Designing a minibinder against methylated-DNA--protein-cysteine methyltransferase

The target is methylated-DNA--protein-cysteine methyltransferase from Bacillales.

Target sequence: MEKKMIYYSQLNHPYMKLIIAASDRGLVFVGTDHATLQEMMGECHKQFPQCEIYEDGQFKDPYISQFIEYLDGRRKEFTLPFDIQGTPFQREVWKVLCDIPYGKTMTYSEVAERIKKPKAVRAVGGAVGKNPLSIIIPCHRVIGKDGSLTGYSGGLDVKKKLLELEGIPY

Starting binder: MLSRRRVRELLASGSFTAEVAYRRALRSAGPEERRVLRELYRRNREWIRRILRRGGRRSRRLARFFDRAFIYHVAWIAAR

This is the structural model for those sequences.
């Protein structure tokens, strides 16, 4: 029986470094400047125990090209499938995040309201921070009620860079 | 998120090649989706050719991986 295969590549773009991993069904991991291979491999094994992970620098289109276009400021939306797992709650949160348009933001409270669980703001923050697909599930577009950035699992410097790329004041 | 049911339905209909998946997606696509699908298919064919030019077992395995990925991607676009 053939094991789950995951291929990854490291994109060294002038604006930001990315680690991008995908199965034959879609993206499994996207990490930014501070992400490590150990973090990527840990996430892959968490979602797919027994997976085989390979590096291939020929792992490019359309996954790499769309990220290059985004980092160049030439792409505002992605047309790439995901192959990630999550609790029902996490998936509800991530679906709302994907609806936040390029250049716009939403507060954690607004996300909680959109999933019809307005009392679950802290749990929403947890789900936002567990996002395995930086950029394409745009957790950087979620901000604090007062406009503060509050936090970002990839680092506040990375969050600021992504917001600046999208023309979002902070 | 991607509709996994749509992808499964496409694959469950039998052995699919990238060409078969592409042609099926085109029949149900609107004009703008057809443009996207044609470009993705062209890129996939060129990409597979480049991979196979390297030769060897690893290249053949990678080419099969990307053909499967293309089939899922095409189905995902068609399900949007």
């Amino acid at each position: 029986m053939e094991k789950k295969m995951i291929y990854y590549s490291q994109l060294n773009h002038p604006y930001m470094k990315l680690i991008i991993a995908a199965s034959d069904r879609g993206l499994v991991f996207v990490g930014t400047d501070h992400a490590t291979l150990q973090e990527m491999m840990g996430e892959c094994h968490k979602q797919f125990p027994q997976c085989e992970i390979y590096e291939d620098g020929q792992f490019k289109d359309p996954y790499i090209s769309q990220f290059i276009e985004y980092l160049d400021g030439r792409r505002k939306e992605f047309t790439l499938p995901f192959d990630i797992q999550g609790t029902p709650f996490q998936r509800e949160v991530w679906k709302v995040l994907c609806d936040i348009p390029y250049g716009k933001t939403m507060t954690y409270s607004e996300v909680a309201e959109r999933i019809k669980k307005p009392k679950a703001v802290r749990a929403v923050g947890g789900a936002v921070g567990k996002n395995p697909l930086s950029i394409i599930i745009p957790c950087h577009r979620v901000i604090g009620k007062d406009g503060s950035l509050t936090g970002y699992s990839g680092g506040l410097d990375v969050k600021k860079k992504l917001l600046e790329l999208e023309g979002i004041p902070y | 998120m991607l509709s996994r049911r749509r992808v499964r339905e496409l694959l469950a209909s039998g052995s699919f090649t990238a060409e078969v998946a592409y042609r099926r997606a085109l029949r149900s696509a609107g004009p703008e989706e057809r443009r996207v699908l044609r470009e993705l298919y062209r890129r996939n064919r060129e990409w597979i050719r480049r991979i196979l030019r390297r030769g060897g077992r690893r290249s053949r395995r990678l080419a099969r991986f990307f053909d499967r990925a293309f089939i899922y991607h095409v189905a995902w676009i068609a399900a949007r």

All structures and binding changes described here are computational predictions, not experimental observations.

1. What happens when R53K exchanges one positive side chain for another in the binder's third helix? Predicted binding is about the same. Neither version can be placed reliably on the target, so there are no contacts to interpret, and the starting design remains the running best.

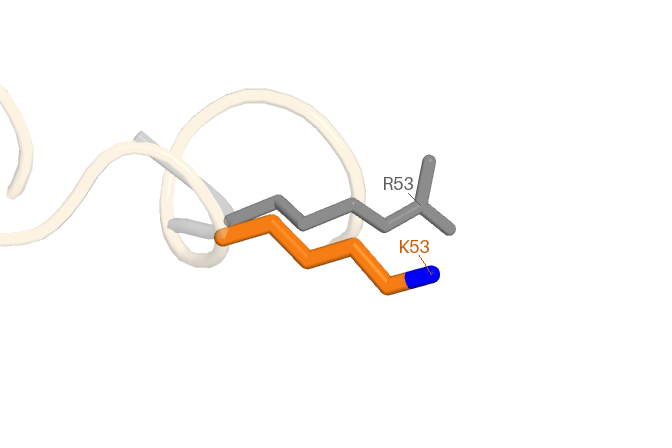
R53K, with the old binder laid onto the new pose, the old side chain gray and the new one orange; target residues, blue in close-ups, are too distant to appear. Each close-up shows one of several predicted models, with close polar atoms joined by dashes; some don't hold up in repeat predictions, and the text doesn't count them.

2. How does a design with R58E and Y72I, both in the fourth helix, compare? The predicted effect is negative. One mutation reverses a charge and the other removes an aromatic ring, but the binder's placement is uncertain before and after, and neither can be singled out. Both are dropped.

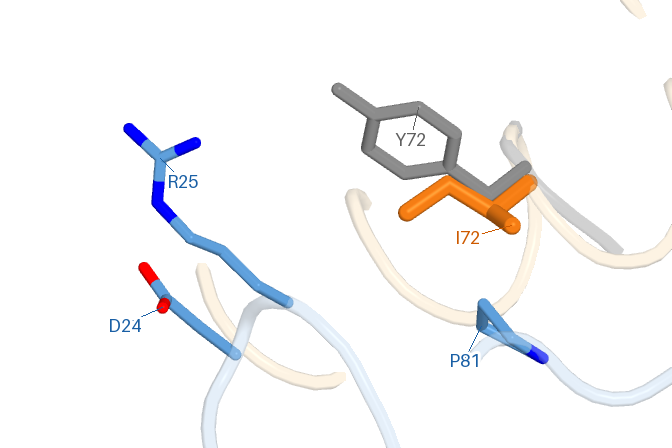
Y72I near target D24, R25 and P81, with the old binder laid onto the new pose.

3. What does W47L, in the third helix, do? Predicted binding is stronger, and the binder now takes up a defined position. The leucine makes no consistent contact with the target in this design, so its contacts do not explain the gain; perhaps the bulkier tryptophan obstructs a good fit. W47L enters the running best.

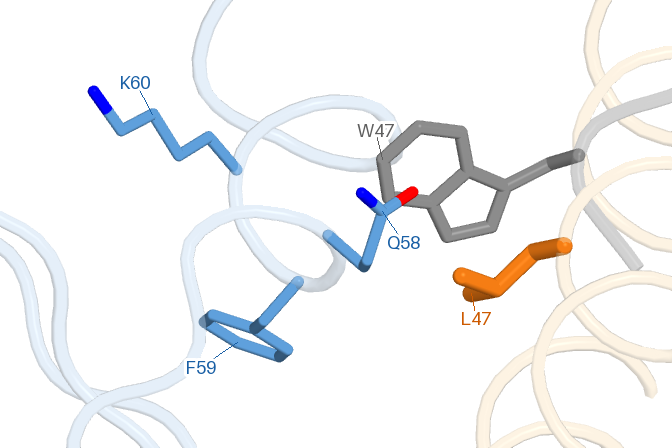
W47L with target Q58, F59 and K60.

4. What follows from Y72R in the fourth helix? Predicted binding is much weaker. The tyrosine rests against the target's loop residues R25 and P81, whereas the arginine design has no dependable placement. A plausible reason is that a ring suited to lying against these side chains gives way to a positive charge that target R25 repels. The tyrosine stays.

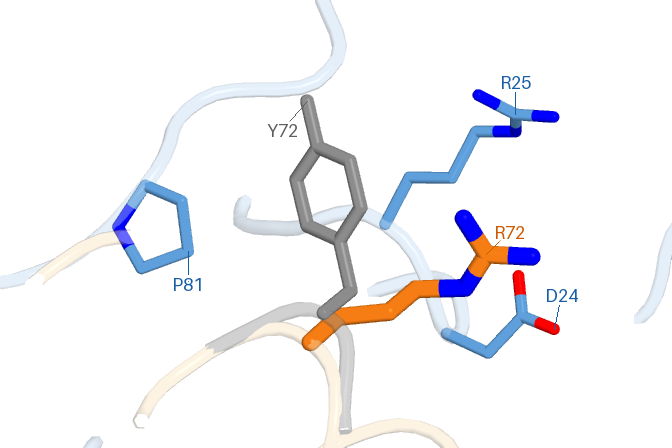
Y72R with target D24, R25 and P81.

5. How does the fourth helix take L62Y? There is little change in predicted binding. Leucine and tyrosine both lean on Y7 in a target strand, which suggests that either supplies enough nonpolar surface and that the hydroxyl adds little. The running best keeps its leucine.

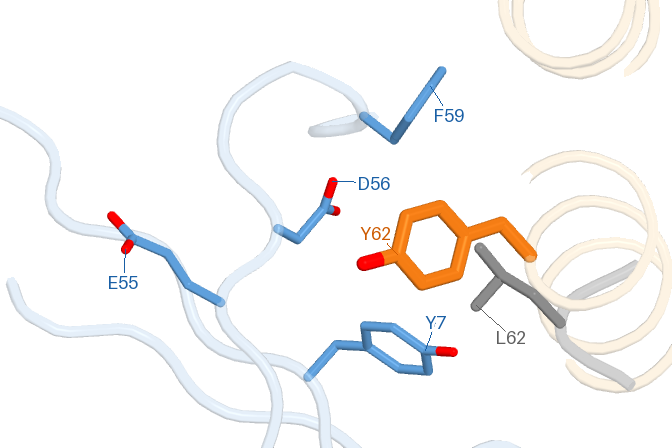
L62Y with target Y7, E55, D56 and F59.

6. What about A69F, which puts a large ring on the same helix? The predicted effect is positive. Alanine meets only target D24, while phenylalanine also reaches G26, P62, Y63 and P81, probably filling space that a methyl group leaves empty. Elsewhere, binder H73 gains a hydrogen bond to target T79, binder W76 loses touch with T79, and binder R8 no longer sits near the like charge of target R25. A69F is carried forward.

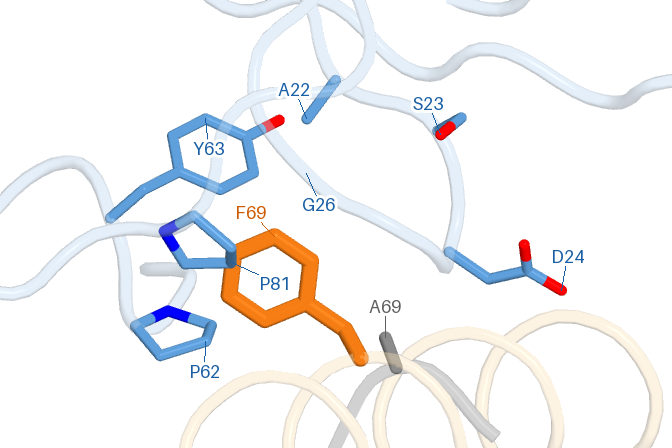
A69F among target residues including D24, G26, P62, Y63 and P81.

7. What comes of adding a hydroxyl with F66Y, also in the fourth helix? Predicted binding is essentially unchanged. Phenylalanine lies against target loop residues D61 and P62; tyrosine keeps P62 and trades D61 for a hydrogen bond to target D56. Target T79 regains its contact with binder W76 but loses a hydrogen bond to binder H73. These exchanges may roughly cancel, and F66 is retained.

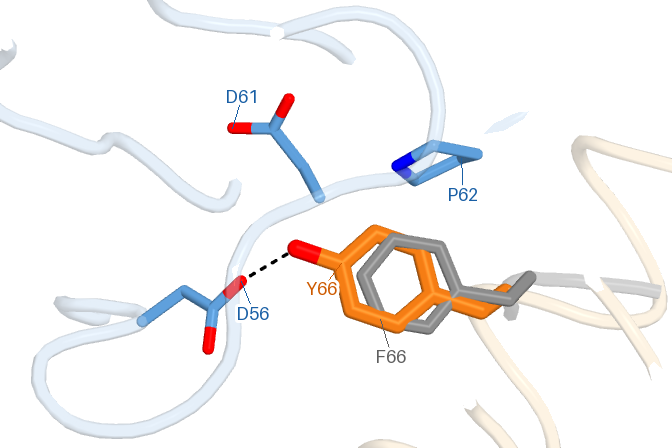
F66Y with target D56, D61 and P62.

8. Back in the third helix, how does I51Q fare? The predicted effect is strongly negative. Isoleucine presses against the ring of F59 in a target loop, and with glutamine the binder can no longer be placed with confidence. A polar amide is probably a poor cover for that hydrophobic surface. The running best keeps I51.

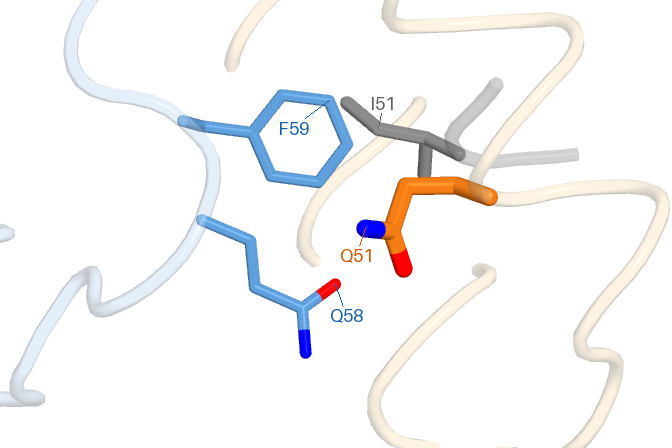
I51Q with target Q58 and F59.

9. What if F65W enlarges a ring in the fourth helix? Predicted binding becomes far weaker. Phenylalanine nestles against the target's strand residues M5, Y7 and S23 and the adjoining D24, while the tryptophan design has no well-defined arrangement on the target. The site may fit a single ring too closely to accept an indole. F65 remains.

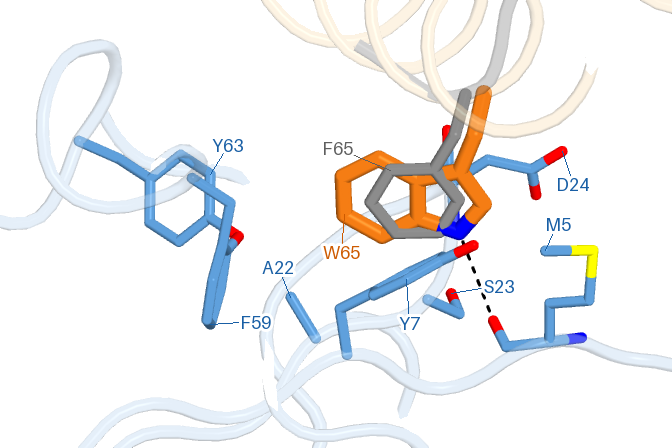
F65W among target residues including M5, Y7, S23 and D24.

10. What is the result of pairing M1V, at the binder's tip, with F66N? Predicted binding is weaker. Methionine touches target F82, I84 and K95, whereas valine finds no lasting partner. Asparagine only grazes target F59 and P62, in place of the ring's fuller contact with D61 and P62. Binder F69 and Y72 gain hydrogen bonds to target D24 and R25, respectively, while binder H73 loses one to target T79. Lost nonpolar contact at either mutated position could be responsible, and neither mutation is kept.

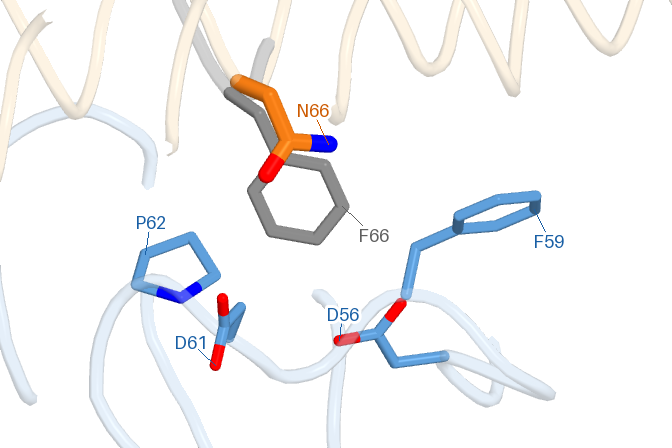
F66N with target D56, F59, D61 and P62.

11. And F66R, which sets a positive charge near the target's aspartates? The predicted effect is large and negative. Arginine forms a salt bridge with target D56, hydrogen bonds to the backbone of F59 and D61, and touches Y63, but gives up the ring's packing against D61 and P62. Binder H73 again loses a hydrogen bond to target T79, though that also happens with the tolerated tyrosine. The likely lesson is that these polar contacts cannot replace an aromatic ring, so F66 stays.

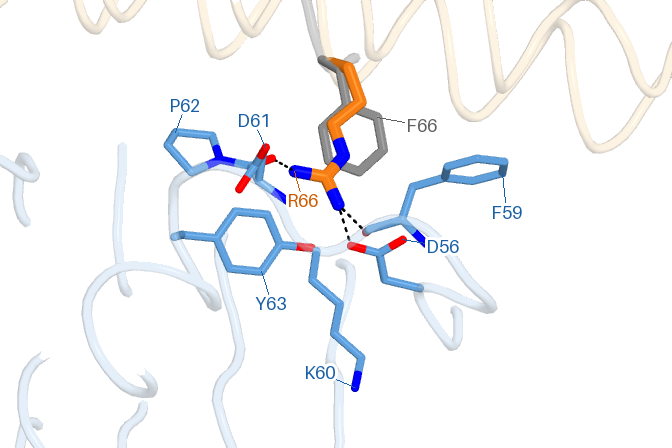
F66R with target D56, F59, K60, D61, P62 and Y63.

12. What do R4F in the first helix and W76Y in the fourth do together? Predicted binding is much stronger. At position 4, a salt bridge to target D83 and a hydrogen bond to the backbone of I84 give way to a ring against target P81. At position 76, tyrosine keeps tryptophan's contacts with target L80 and P81 and adds T79. Binder R54 and R61 gain salt bridges to target D56 and E52, respectively, although binder R8 returns near target R25 and binder Y72 leaves P81. A better fit around this target loop may explain the gain, but neither mutation is tested alone. Both join the running best.

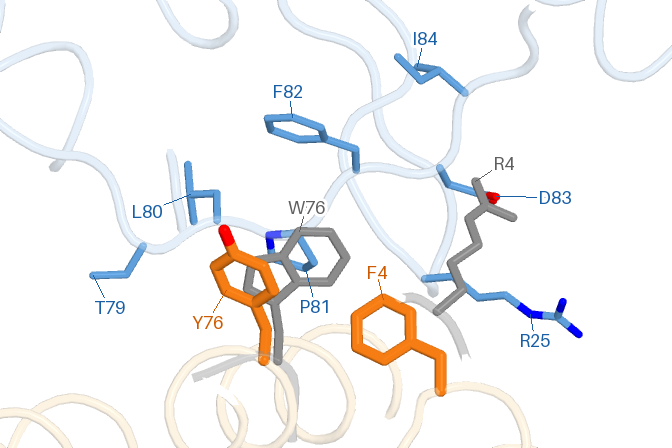
R4F and W76Y with target residues including T79, L80, P81, D83 and I84.

13. How does the binder respond to E46R in the third helix plus H73Q in the fourth? The predicted effect is negative. Position 46 has no persistent target contact with either side chain. Glutamine at 73 preserves the hydrogen bond to the backbone of target T79 and the contact with P81, but loses histidine's bond to the T79 side chain and its packing against T79 and L80. The salt bridges from binder R54 and R61 also disappear. This design alone cannot apportion the loss, and it is set aside.

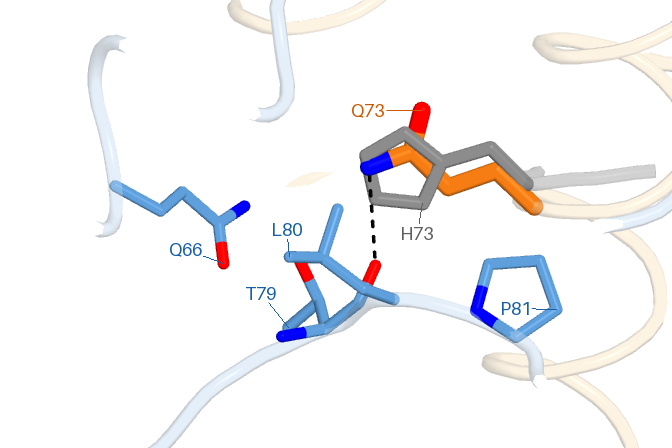
H73Q with target Q66, T79, L80 and P81.

14. What, then, does H73Q do by itself? Predicted binding is again weaker than for the running best. The same contacts with target T79 and L80 vanish, as do the same salt bridges, so E46R is not needed for the decline. Histidine seems to combine hydrogen bonding with a flat packing surface that glutamine lacks. H73 is kept.

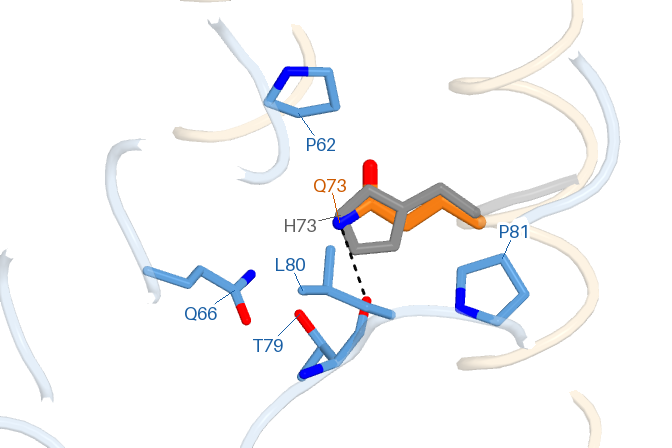
H73Q with target P62, Q66, T79, L80 and P81.

15. What happens with R64N and Y72D, both in the fourth helix? Predicted binding is far weaker. In the running best, R64 forms a salt bridge with target E2 and Y72 lies against target R25; the new design has no reliable placement. Aspartate might seem a natural partner for R25, but it lacks the ring's surface and, like asparagine, is a poor helix former. Either mutation could be responsible, and both are discarded.

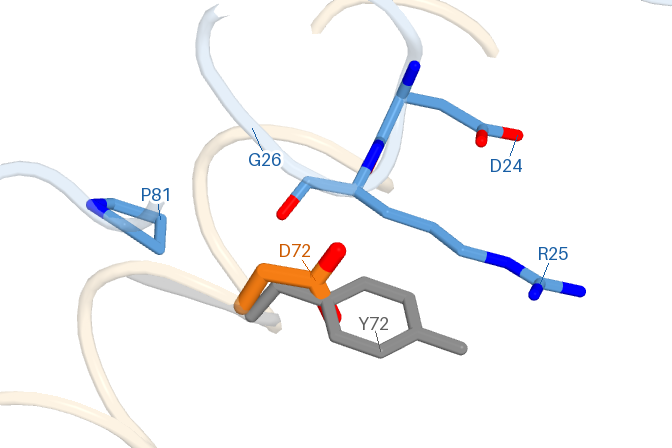
Y72D with target D24, R25, G26 and P81, the variant laid onto the earlier design's pose.

The best design overall is design 12, which carries R4F, W47L, A69F and W76Y. Its interface is confidently modelled, and its predicted binding is much stronger than that of the starting binder.

Final sequence: MLSFRRVRELLASGSFTAEVAYRRALRSAGPEERRVLRELYRRNRELIRRILRRGGRRSRRLARFFDRFFIYHVAYIAAR

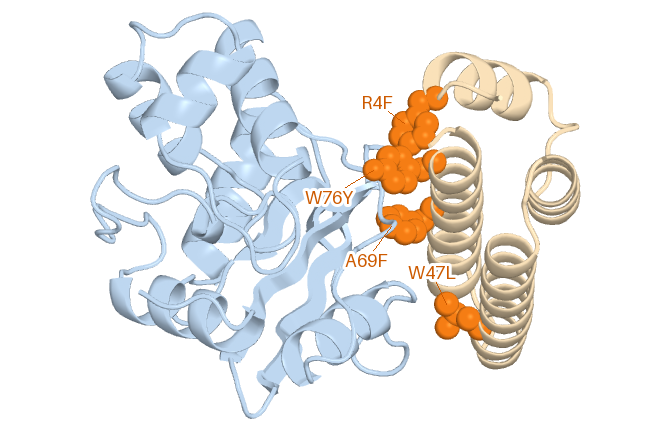
The whole final complex, with the target pale blue, the binder pale orange and the side chains that differ from the start as orange spheres.

What does this target want from a binder? The predictions favor a helix that presents a row of rings: binder F65 against target M5, Y7 and A22 to D24; phenylalanine or tyrosine at binder position 66 against target P62; and binder F69 among target D24, G26, Y63 and L80. Further along, binder Y72 rests on target R25, and binder H73 both covers and hydrogen bonds to target T79. Binder F4 and Y76, favored as a pair, meet the same target loop around P81.

Beside this row, the predictions favor hydrophobic cover for target F59. In the final design it comes from binder L47, I51 and L62, with tyrosine also tolerated at 62. Binder R54, R61 and R64 pair with target D56, E52 and E2, respectively, though their separate contributions are untested.

The predictions argue against tryptophan at binder positions 47 and 65, glutamine at 51 and 73, and arginine at 66 and 72. Above all, they favor keeping a well-fitted ring over trading it for charge or extra hydrogen bonds.